Variants of a nanobody against a gamma-glutamyl cyclotransferase

The site on gamma-L-glutamyl-butirosin B gamma-glutamyl cyclotransferase, from Bacillota, posed a problem of mixed chemistry. Aromatic rings and methionines lay among glutamates and lysines, much of this on helices, so a binder had to cover nonpolar surface while accommodating charged groups that are costly to take out of water. The binder was a nanobody of 124 residues. All structures and binding outcomes here came from computation rather than measurement.

Target sequence: MNKKINVFVYGSLREGFFNYDKYLKGKVISIKPSKIHNMVIYHMPYKGYPALLKGTGTVYGEIMEINPEIYDETMKAMDEMEGFISENNPQNEYEKKLLKVEHLDDKKTEQCYVYFYNKHIDPNFSNKAVLISHGDWVNHMCESEKTSKI

Starting nanobody: QVQLVESGGGLVQPGGSLRLSCAASGFTFSGYGMNWVRQPPGKGLEWVSGISRGGNAITYADSVEGRFTIIRDNDKKMVYLQMTSLKTEDTAVYYCARERMGGARDWRDVLSVEGQGTQVTVSS

Modelled complex:
């Protein structure tokens, strides 16, 4: 069997989040803390989840190694959740791309699937999306939780 | 504006069956994951089951897996919970909930409960 391509997750699919439990829990065989360069991440408060875009920053996340026996069905569910219909479809909410991702521990890199936001079909993005300058959704959501408790 | 109306509850004996319905309006139903949560007497909310917007990911709490089935109909804007092999421990007010803040950690922060719920009582 050909090697299955891993998935880099940076937002709602990260371990500890509701969508991780829904889509990945019990289905991955390893989780590796990682980062991706030349990217920026936005919070979209009007949608409640993040957008990954090209930029000059670094974005933190995890590489998910999906159990090969259930890889296709797991990826199908994630594609649906991300609104990825087909390659180069102008209606895709996120584009599934193959991008180089760096491991935090050993600095080695690997090609992973990454869901990249299609801001051009979102009329609210330029006015309402908020840059996460430090590039880390986990830290951002911790900060937001503290603020909303006031 | 957003409305979720639960129905189909009632009194049933242990081992019995019941189907709950949730009618949605005021939002683009097919764009959201939907869930059932319940509140047993004198206790807080418990998450029961969830279904993704296209139906390709379905999850259940351990306590109901194998006995309950969540179903959605995007054309009719309905969510259902088919309950079988009911136990007295299933007695609760049942609510459907929309996944509004999908990027959050805990289902309590992700889900929005909008309706008044429907009472299920499992008793001899």
């Amino acid at each position: 069997m050909n090697k299955k391509i891993n998935v880099f997750v940076y937002g709602s699919l990260r371990e500890g989040f509701f969508n991780y439990d829904k889509y990945l829990k019990g289905k991955v065989i390893s989780i590796k803390p990682s980062k991706i360069h030349n990217m920026v991440i936005y919070h979209m408060p009007y949608k409640g989840y993040p957008a990954l875009l090209k930029g000059t920053g670094t974005v933190y996340g995890e590489i998910m190694e999906i159990n090969p026996e259930i890889y296709d069905e797991t990826m199908k569910a994630m594609d649906e959740m991300e609104g990825f219909i087909s390659e180069n479809n102008p209606q895709n909410e996120y584009e599934k791309k193959l991008l180089k991702v760096e491991h935090l521990d050993d600095k080695k890199t690997e090609q992973c699937y990454v869901y990249f936001y299609n801001k051009h079909i979102d009329p609210n993005f330029s006015n309402k999306a908020v840059l996460i300058s430090h590039g880390d959704w986990v830290n951002h959501m911790c900060e937001s939780e503290k603020t909303s408790k006031i | 504006q957003v409305q979720l109306v639960e129905s189909g509850g009632g009194l049933v004996q242990p081992g019995g069956s019941l189907r709950l319905s949730c009618a949605a309006s005021g939002f683009t139903f097919s764009g959201y994951g939907m869930n059932w949560v319940r509140q047993p007497p004198g206790k807080g909310l418990e998450w029961v089951s969830g279904i993704s917007r296209g139906g390709n990911a379905i999850t259940y709490a351990d306590s109901v897996e194998g006995r309950f089935t969540i179903i959605r109909d995007n054309d009719k804007k309905m969510v259902y919970l088919q309950m079988t092999s009911l136990k007295t421990e299933d007695t609760a007010v049942y609510y459907c909930a929309r996944e509004r803040m999908g990027g959050a950690r805990d289902w309590r922060d992700v889900l929005s409960v909008e309706g008044q719920g429907t009472q299920v009582t499992v008793s001899s």

Residues were numbered sequentially along each chain, without an antibody numbering scheme. In the starting model, binder residues 52 to 59 lay against target K22, Y23 and the helix carrying E80. The long third binding loop gathered E99, W107 and V110 around target F18 and made backbone hydrogen bonds nearby. Each step mutated the parent, meaning the best design up to that point.

Step 1 was N56D, which according to the structural model greatly decreased binding. In the parent, binder N56 rested against target A77 and E80 and hydrogen-bonded to that glutamate. The variant could not be placed reliably on the target. Aspartate is about the size of asparagine but carries a negative charge and lacks its donor group, so repulsion from target E80 was a likely cause.

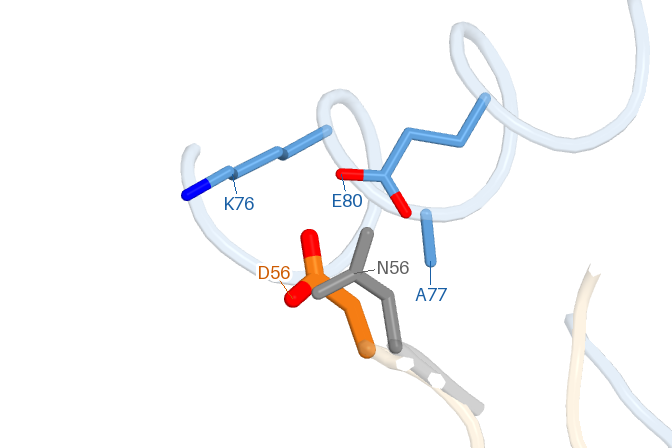
N56D beside target K76, A77 and E80, with the old side chain in gray, the new one in orange and target residues in blue. Each close-up shows one of several predicted models, with close polar atoms joined by dashes; some don't hold up in repeat predictions, and the text doesn't count them.

Step 2 made the change R105N, and the computed verdict was strongly destabilizing for binding. Binder R105 had lain against target F17 while its backbone paired with that of target F18. With asparagine, the model settled on no dependable complex. The short amide may have been a poor substitute for arginine's long side chain beside the ring.

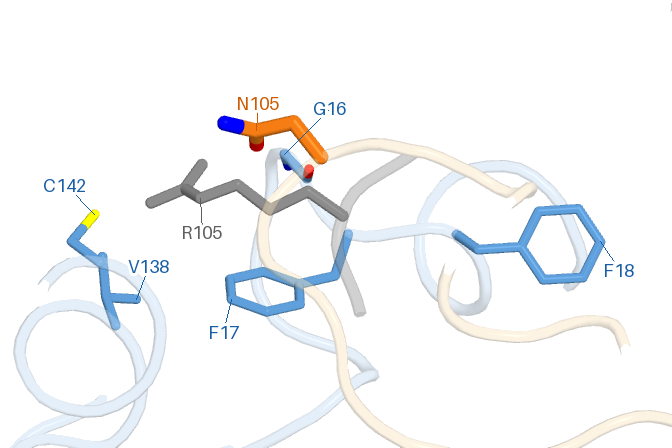
R105N with target G16, F17, F18, V138 and C142.

In step 3, with E99D in place, the nanobody was predicted to bind far worse. Binder E99 had touched target F18 and formed a salt bridge with target K22. Aspartate kept the charge on a chain one methylene shorter, which suggested that reach mattered, although the variant's placement was too uncertain to check this. The starting design remained the parent.

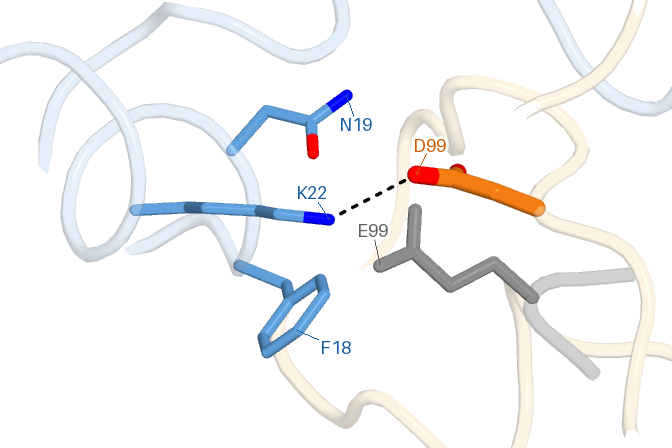
E99D with target F18, N19 and K22.

Introducing G102R in step 4 raised predicted binding by a large margin. Binder G102 had offered only a backbone hydrogen bond to target N19. Arginine kept it, packed against target Y49 and M81, hydrogen-bonded to the M81 backbone and formed a salt bridge with target E82. Its aliphatic stem and charged tip apparently suited this mixed patch well enough to outweigh the loss of binder R53's bonds to target M81 and E93. This variant became the parent.

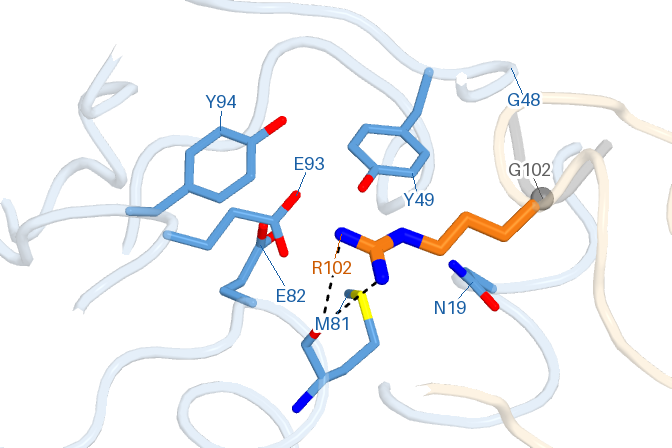
G102R among target residues including N19, Y49, M81 and E82.

Step 5 combined R53K and G55S, and versus the parent this variant was modelled as the stronger binder. Lysine at 53 kept the hydrogen bond to the backbone of target E80 and extended its packing from E80 to M81. Serine at 55, like glycine, only grazed target E80. Elsewhere, binder A57 gained contact with target K22, and binder R105 lost a salt bridge that it had made with target E145 in the parent. Neither mutation could be credited alone, and both were carried forward.

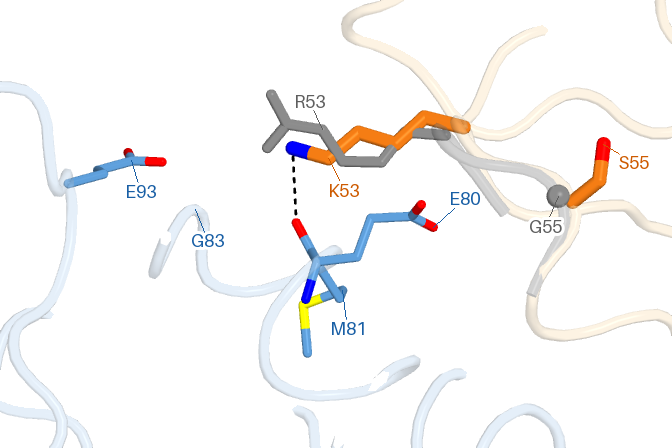
R53K and G55S with target E80, M81, G83 and E93.

Step 6 paired N35F with V110W, and in the structural model binding fell sharply. Binder V110 had packed against target F18, which binder N35 only brushed. The variant gave no trustworthy arrangement of the two chains. Larger rings may have crowded the phenylalanine, but the effects of the two mutations could not be separated.

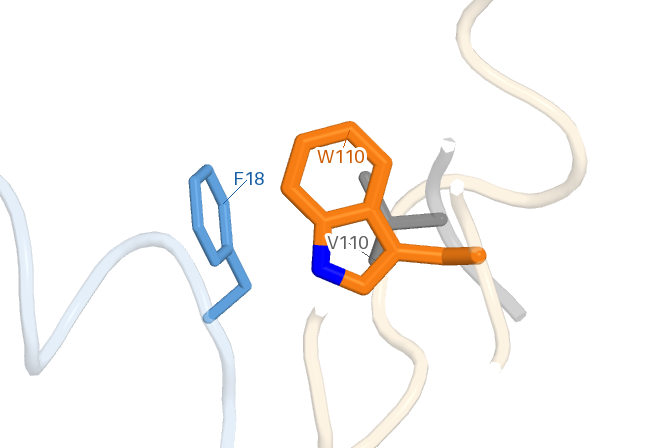
V110W beside target F18.

For step 7, G54Q with A57T, the prediction was destabilizing for binding. Binder Q54 kept the backbone hydrogen bond to target E80 and added packing there, while T57 covered target K22 and Y23 as alanine had. Their neighbors shifted, however: binder S52 lost its packing on target Y23, N56 left target A77, and R102 lost its bond to target N19. Gains elsewhere, including a salt bridge from binder R105 to target E145, apparently did not compensate.

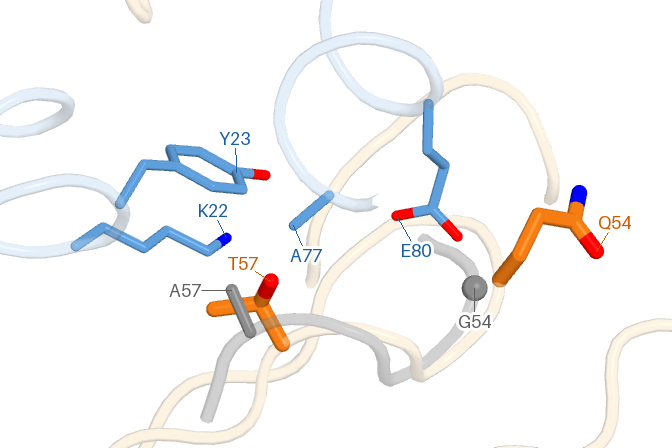
G54Q and A57T with target K22, Y23, A77 and E80.

With D106H in place in step 8, the nanobody was expected to bind about as well as the parent. Neither aspartate nor histidine made a lasting contact with the target, which probably explained why removing the charge mattered so little. The parent was kept, with D106.

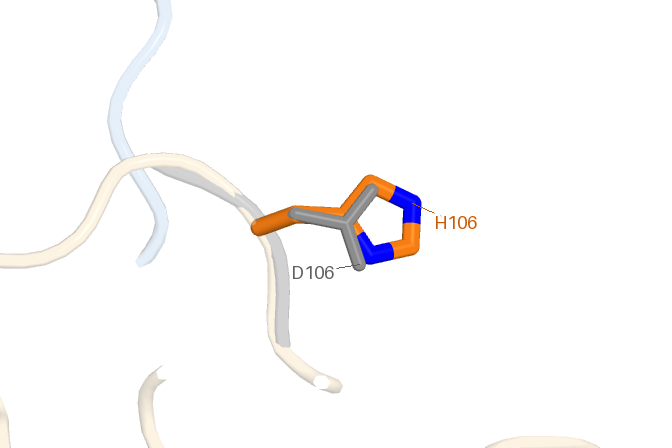
D106H, with no target residue near enough to be drawn.

Introducing I51L and R102A in step 9 lowered predicted binding severely. Binder position 51 stayed at the fringe of target K22 with either side chain. Alanine at 102 gave up arginine's hydrogen bonds and its packing on target Y49 and M81, leaving only glancing contacts, and binder A57 lost target K22. Step 4 made the missing arginine the likelier cause, though a contribution from I51L could not be excluded.

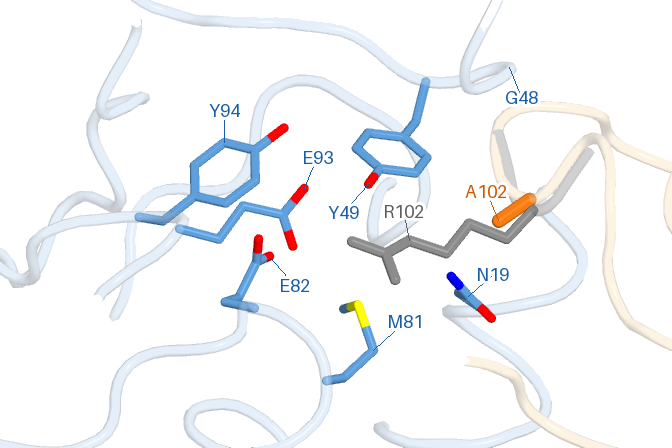
R102A among target residues including N19, G48, Y49 and M81.

Step 10 was A57K, modelled as a much weaker binder than the parent. The lysine still lay against target K22 and Y23, but it brought a positive charge close to target K27. Binder S52 also lost its packing on target Y23, and binder R102 its bond to target N19. Charge repulsion, perhaps with added bulk, was a reasonable explanation.

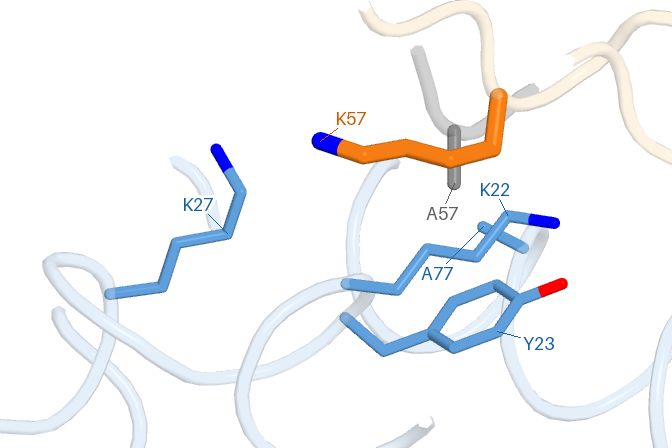
A57K with target K22, Y23, K27 and A77.

In step 11, G54S decreased binding according to the structural model. Binder G54 had hydrogen-bonded to target E80 through its backbone. Serine also bonded to that glutamate, but binder S52 lost its own hydrogen bond to it and binder N56 no longer packed against it. Even a small side chain seemed to disturb the fit of this loop.

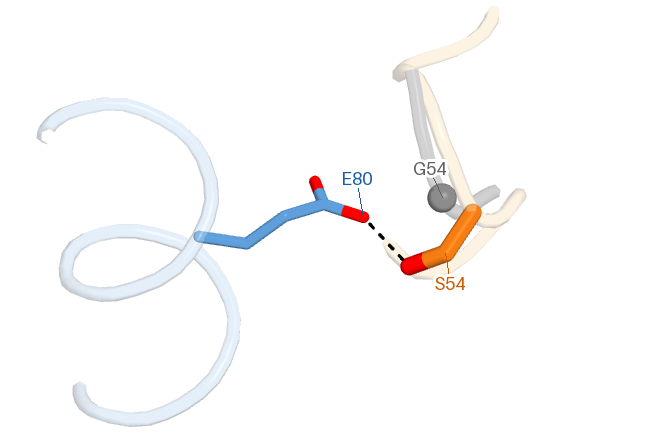
G54S beside target E80.

Step 12 made the change M101G, which was computed to destabilize binding. Binder M101 had rested on target G48, and glycine hardly reached it. The variant gained a backbone bond from binder A104 to target F18 and a salt bridge from binder R105 to target E145. Lost packing, or the extra flexibility of glycine, presumably cost more than these returned.

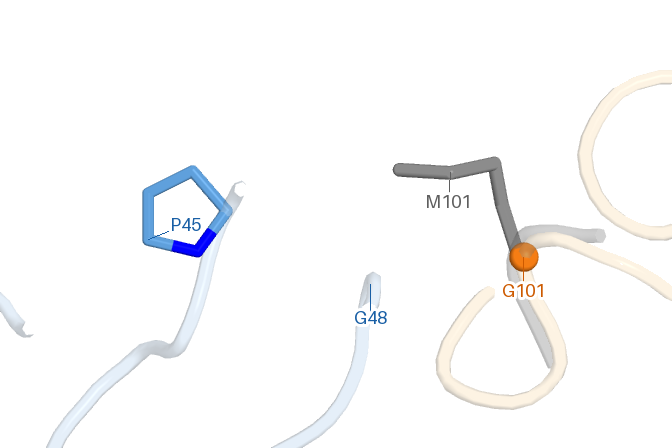
M101G with target P45 and G48.

With N56L in place in step 13, the nanobody was predicted to bind better. Leucine packed against target K76, A77 and E80 as asparagine had, but without the hydrogen bond to E80. A nonpolar side chain plausibly suited the alanine and the aliphatic stems of its charged neighbors, a reading that also fitted the poor result with aspartate in step 1. N56L joined G102R, R53K and G55S in the parent.

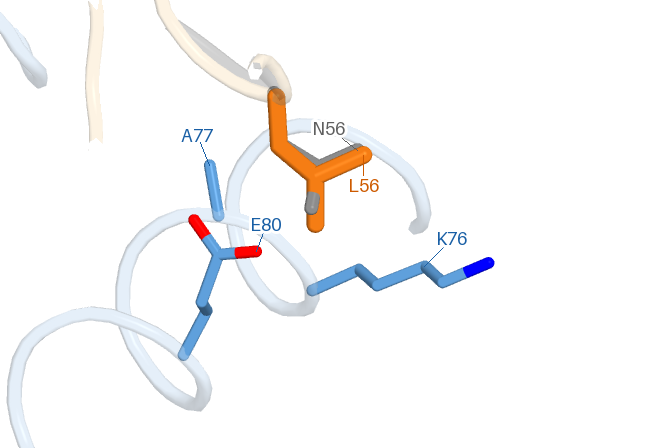
N56L with target K76, A77 and E80.

Introducing M101N and V110Y in step 14 greatly lowered modelled binding. Asparagine at 101 kept only faint contact with target G48. Tyrosine at 110 stayed on target F18 and reached target N19 with a hydrogen bond, but the packing around F18 changed, as binder W47 came into contact and binder E99 dropped out. Either the thinner contact at 101 or this rearrangement could have been responsible.

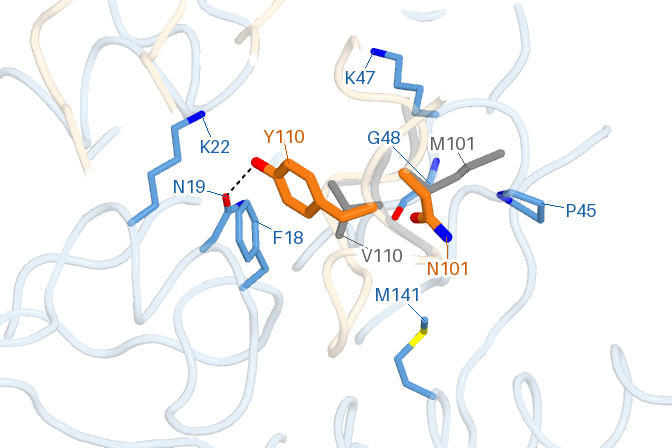
M101N and V110Y among target residues including F18, N19, K22 and G48.

Step 15 was T59Y, and versus the parent it was predicted to be the weaker binder. Threonine and tyrosine both lay against target K22, and the larger ring found no new partner. The contacts did not explain the decline.

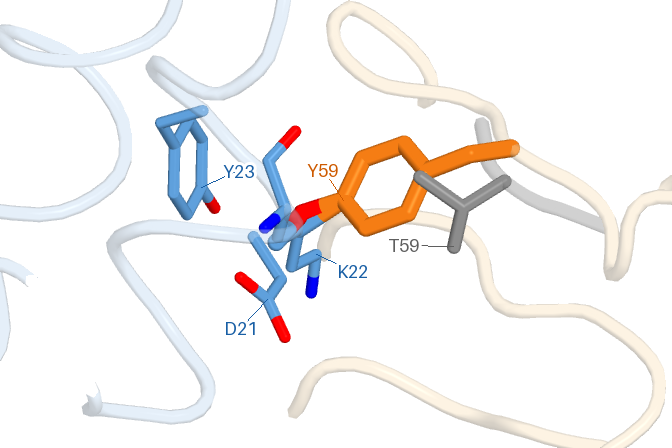
T59Y with target D21, K22 and Y23.

Step 16 was G54R, which decreased binding in the structural model. Arginine kept the backbone hydrogen bond to target E80 and added both packing and a salt bridge to it, so the contacts alone did not account for the result. Taken with serine in step 11 and, less directly, glutamine in step 7, it suggested that the loop favored a backbone shape most easily adopted by glycine.

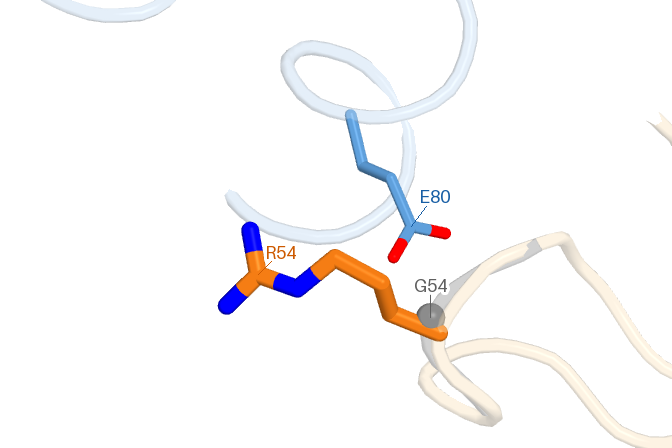
G54R beside target E80.

For step 17, R105S, the computed verdict was destabilizing for binding. Serine preserved the contact with target F17 and the backbone pairing with target F18, and it added a hydrogen bond to target E145. Like asparagine in step 2, it probably covered less surface than arginine, although that did not explain why asparagine had cost more in its own parent.

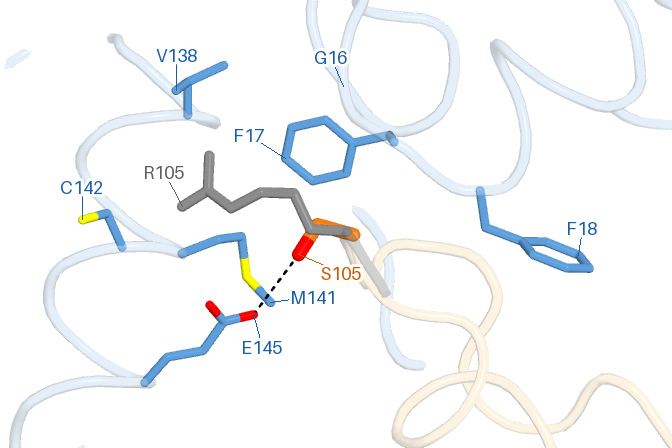
R105S among target residues including F17, F18, M141 and E145.

With M101G and V110Y in place in step 18, the nanobody was expected to bind far worse. Glycine at 101 only skimmed target K47 and G48. Tyrosine at 110 again bonded to target N19, and binder E99 again lost its packing on target F18, while binder R102 gained a hydrogen bond to target Y49. M101G alone had cost less in step 12, so V110Y probably added to the loss, though the two steps had different parents.

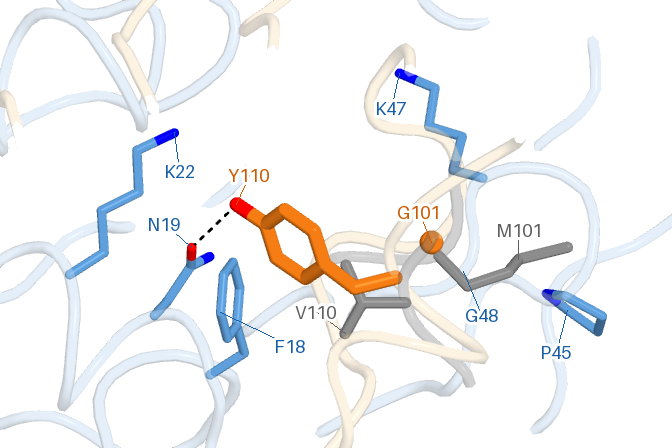
M101G and V110Y among target residues including F18, N19, K47 and G48.

The best design of the series was the variant from step 13, carrying R53K, G55S, N56L and G102R. Its interface was modelled with confidence, and its predicted binding ranked far above that of the start.

Final nanobody: QVQLVESGGGLVQPGGSLRLSCAASGFTFSGYGMNWVRQPPGKGLEWVSGISKGSLAITYADSVEGRFTIIRDNDKKMVYLQMTSLKTEDTAVYYCARERMRGARDWRDVLSVEGQGTQVTVSS

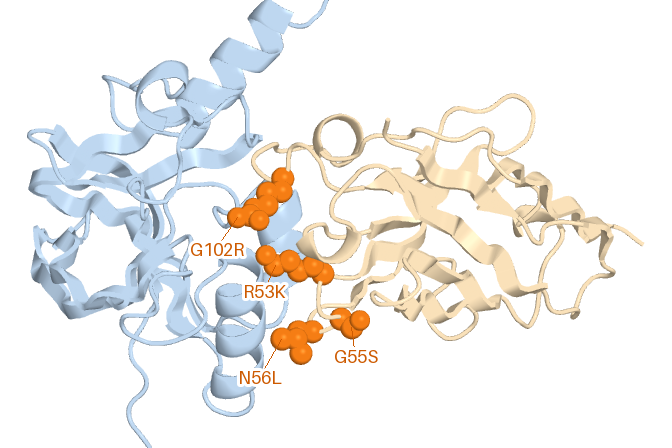
The whole final complex, with the target in pale blue, the binder in pale orange and the side chains that differ from the start as orange spheres.

Taken together, the predictions favored a binder that engaged both the target's F18 region and its helix around E80 and M81. The largest gain came from arginine at binder position 102, long enough to lie against target Y49 and M81 and bond to the M81 backbone. Around target F17, F18 and K22, the favored arrangement had a full-length glutamate at 99, arginine at 105 and a compact valine at 110, with methionine at 101 covering target G48. Binder W107 on target F18, G103 bonding to target G48 and W137, and S52 between target Y23 and E80 also carried the interface, but were never varied.

Along the target's E80 helix and neighboring Y23, the models preferred glycine at binder position 54, nonpolar leucine at 56, and the small alanine and threonine at 57 and 59. Lysine at 53 and serine at 55 were supported only as a pair. The predictions argued against an acid at 56 near target E80, a lysine at 57 near target K27, shorter side chains at 99, 101, 102 or 105, and probably large aromatics at 110, which were tried only alongside other mutations. An added hydrogen bond or salt bridge was not enough by itself, since several variants gained one and still ranked below their parent.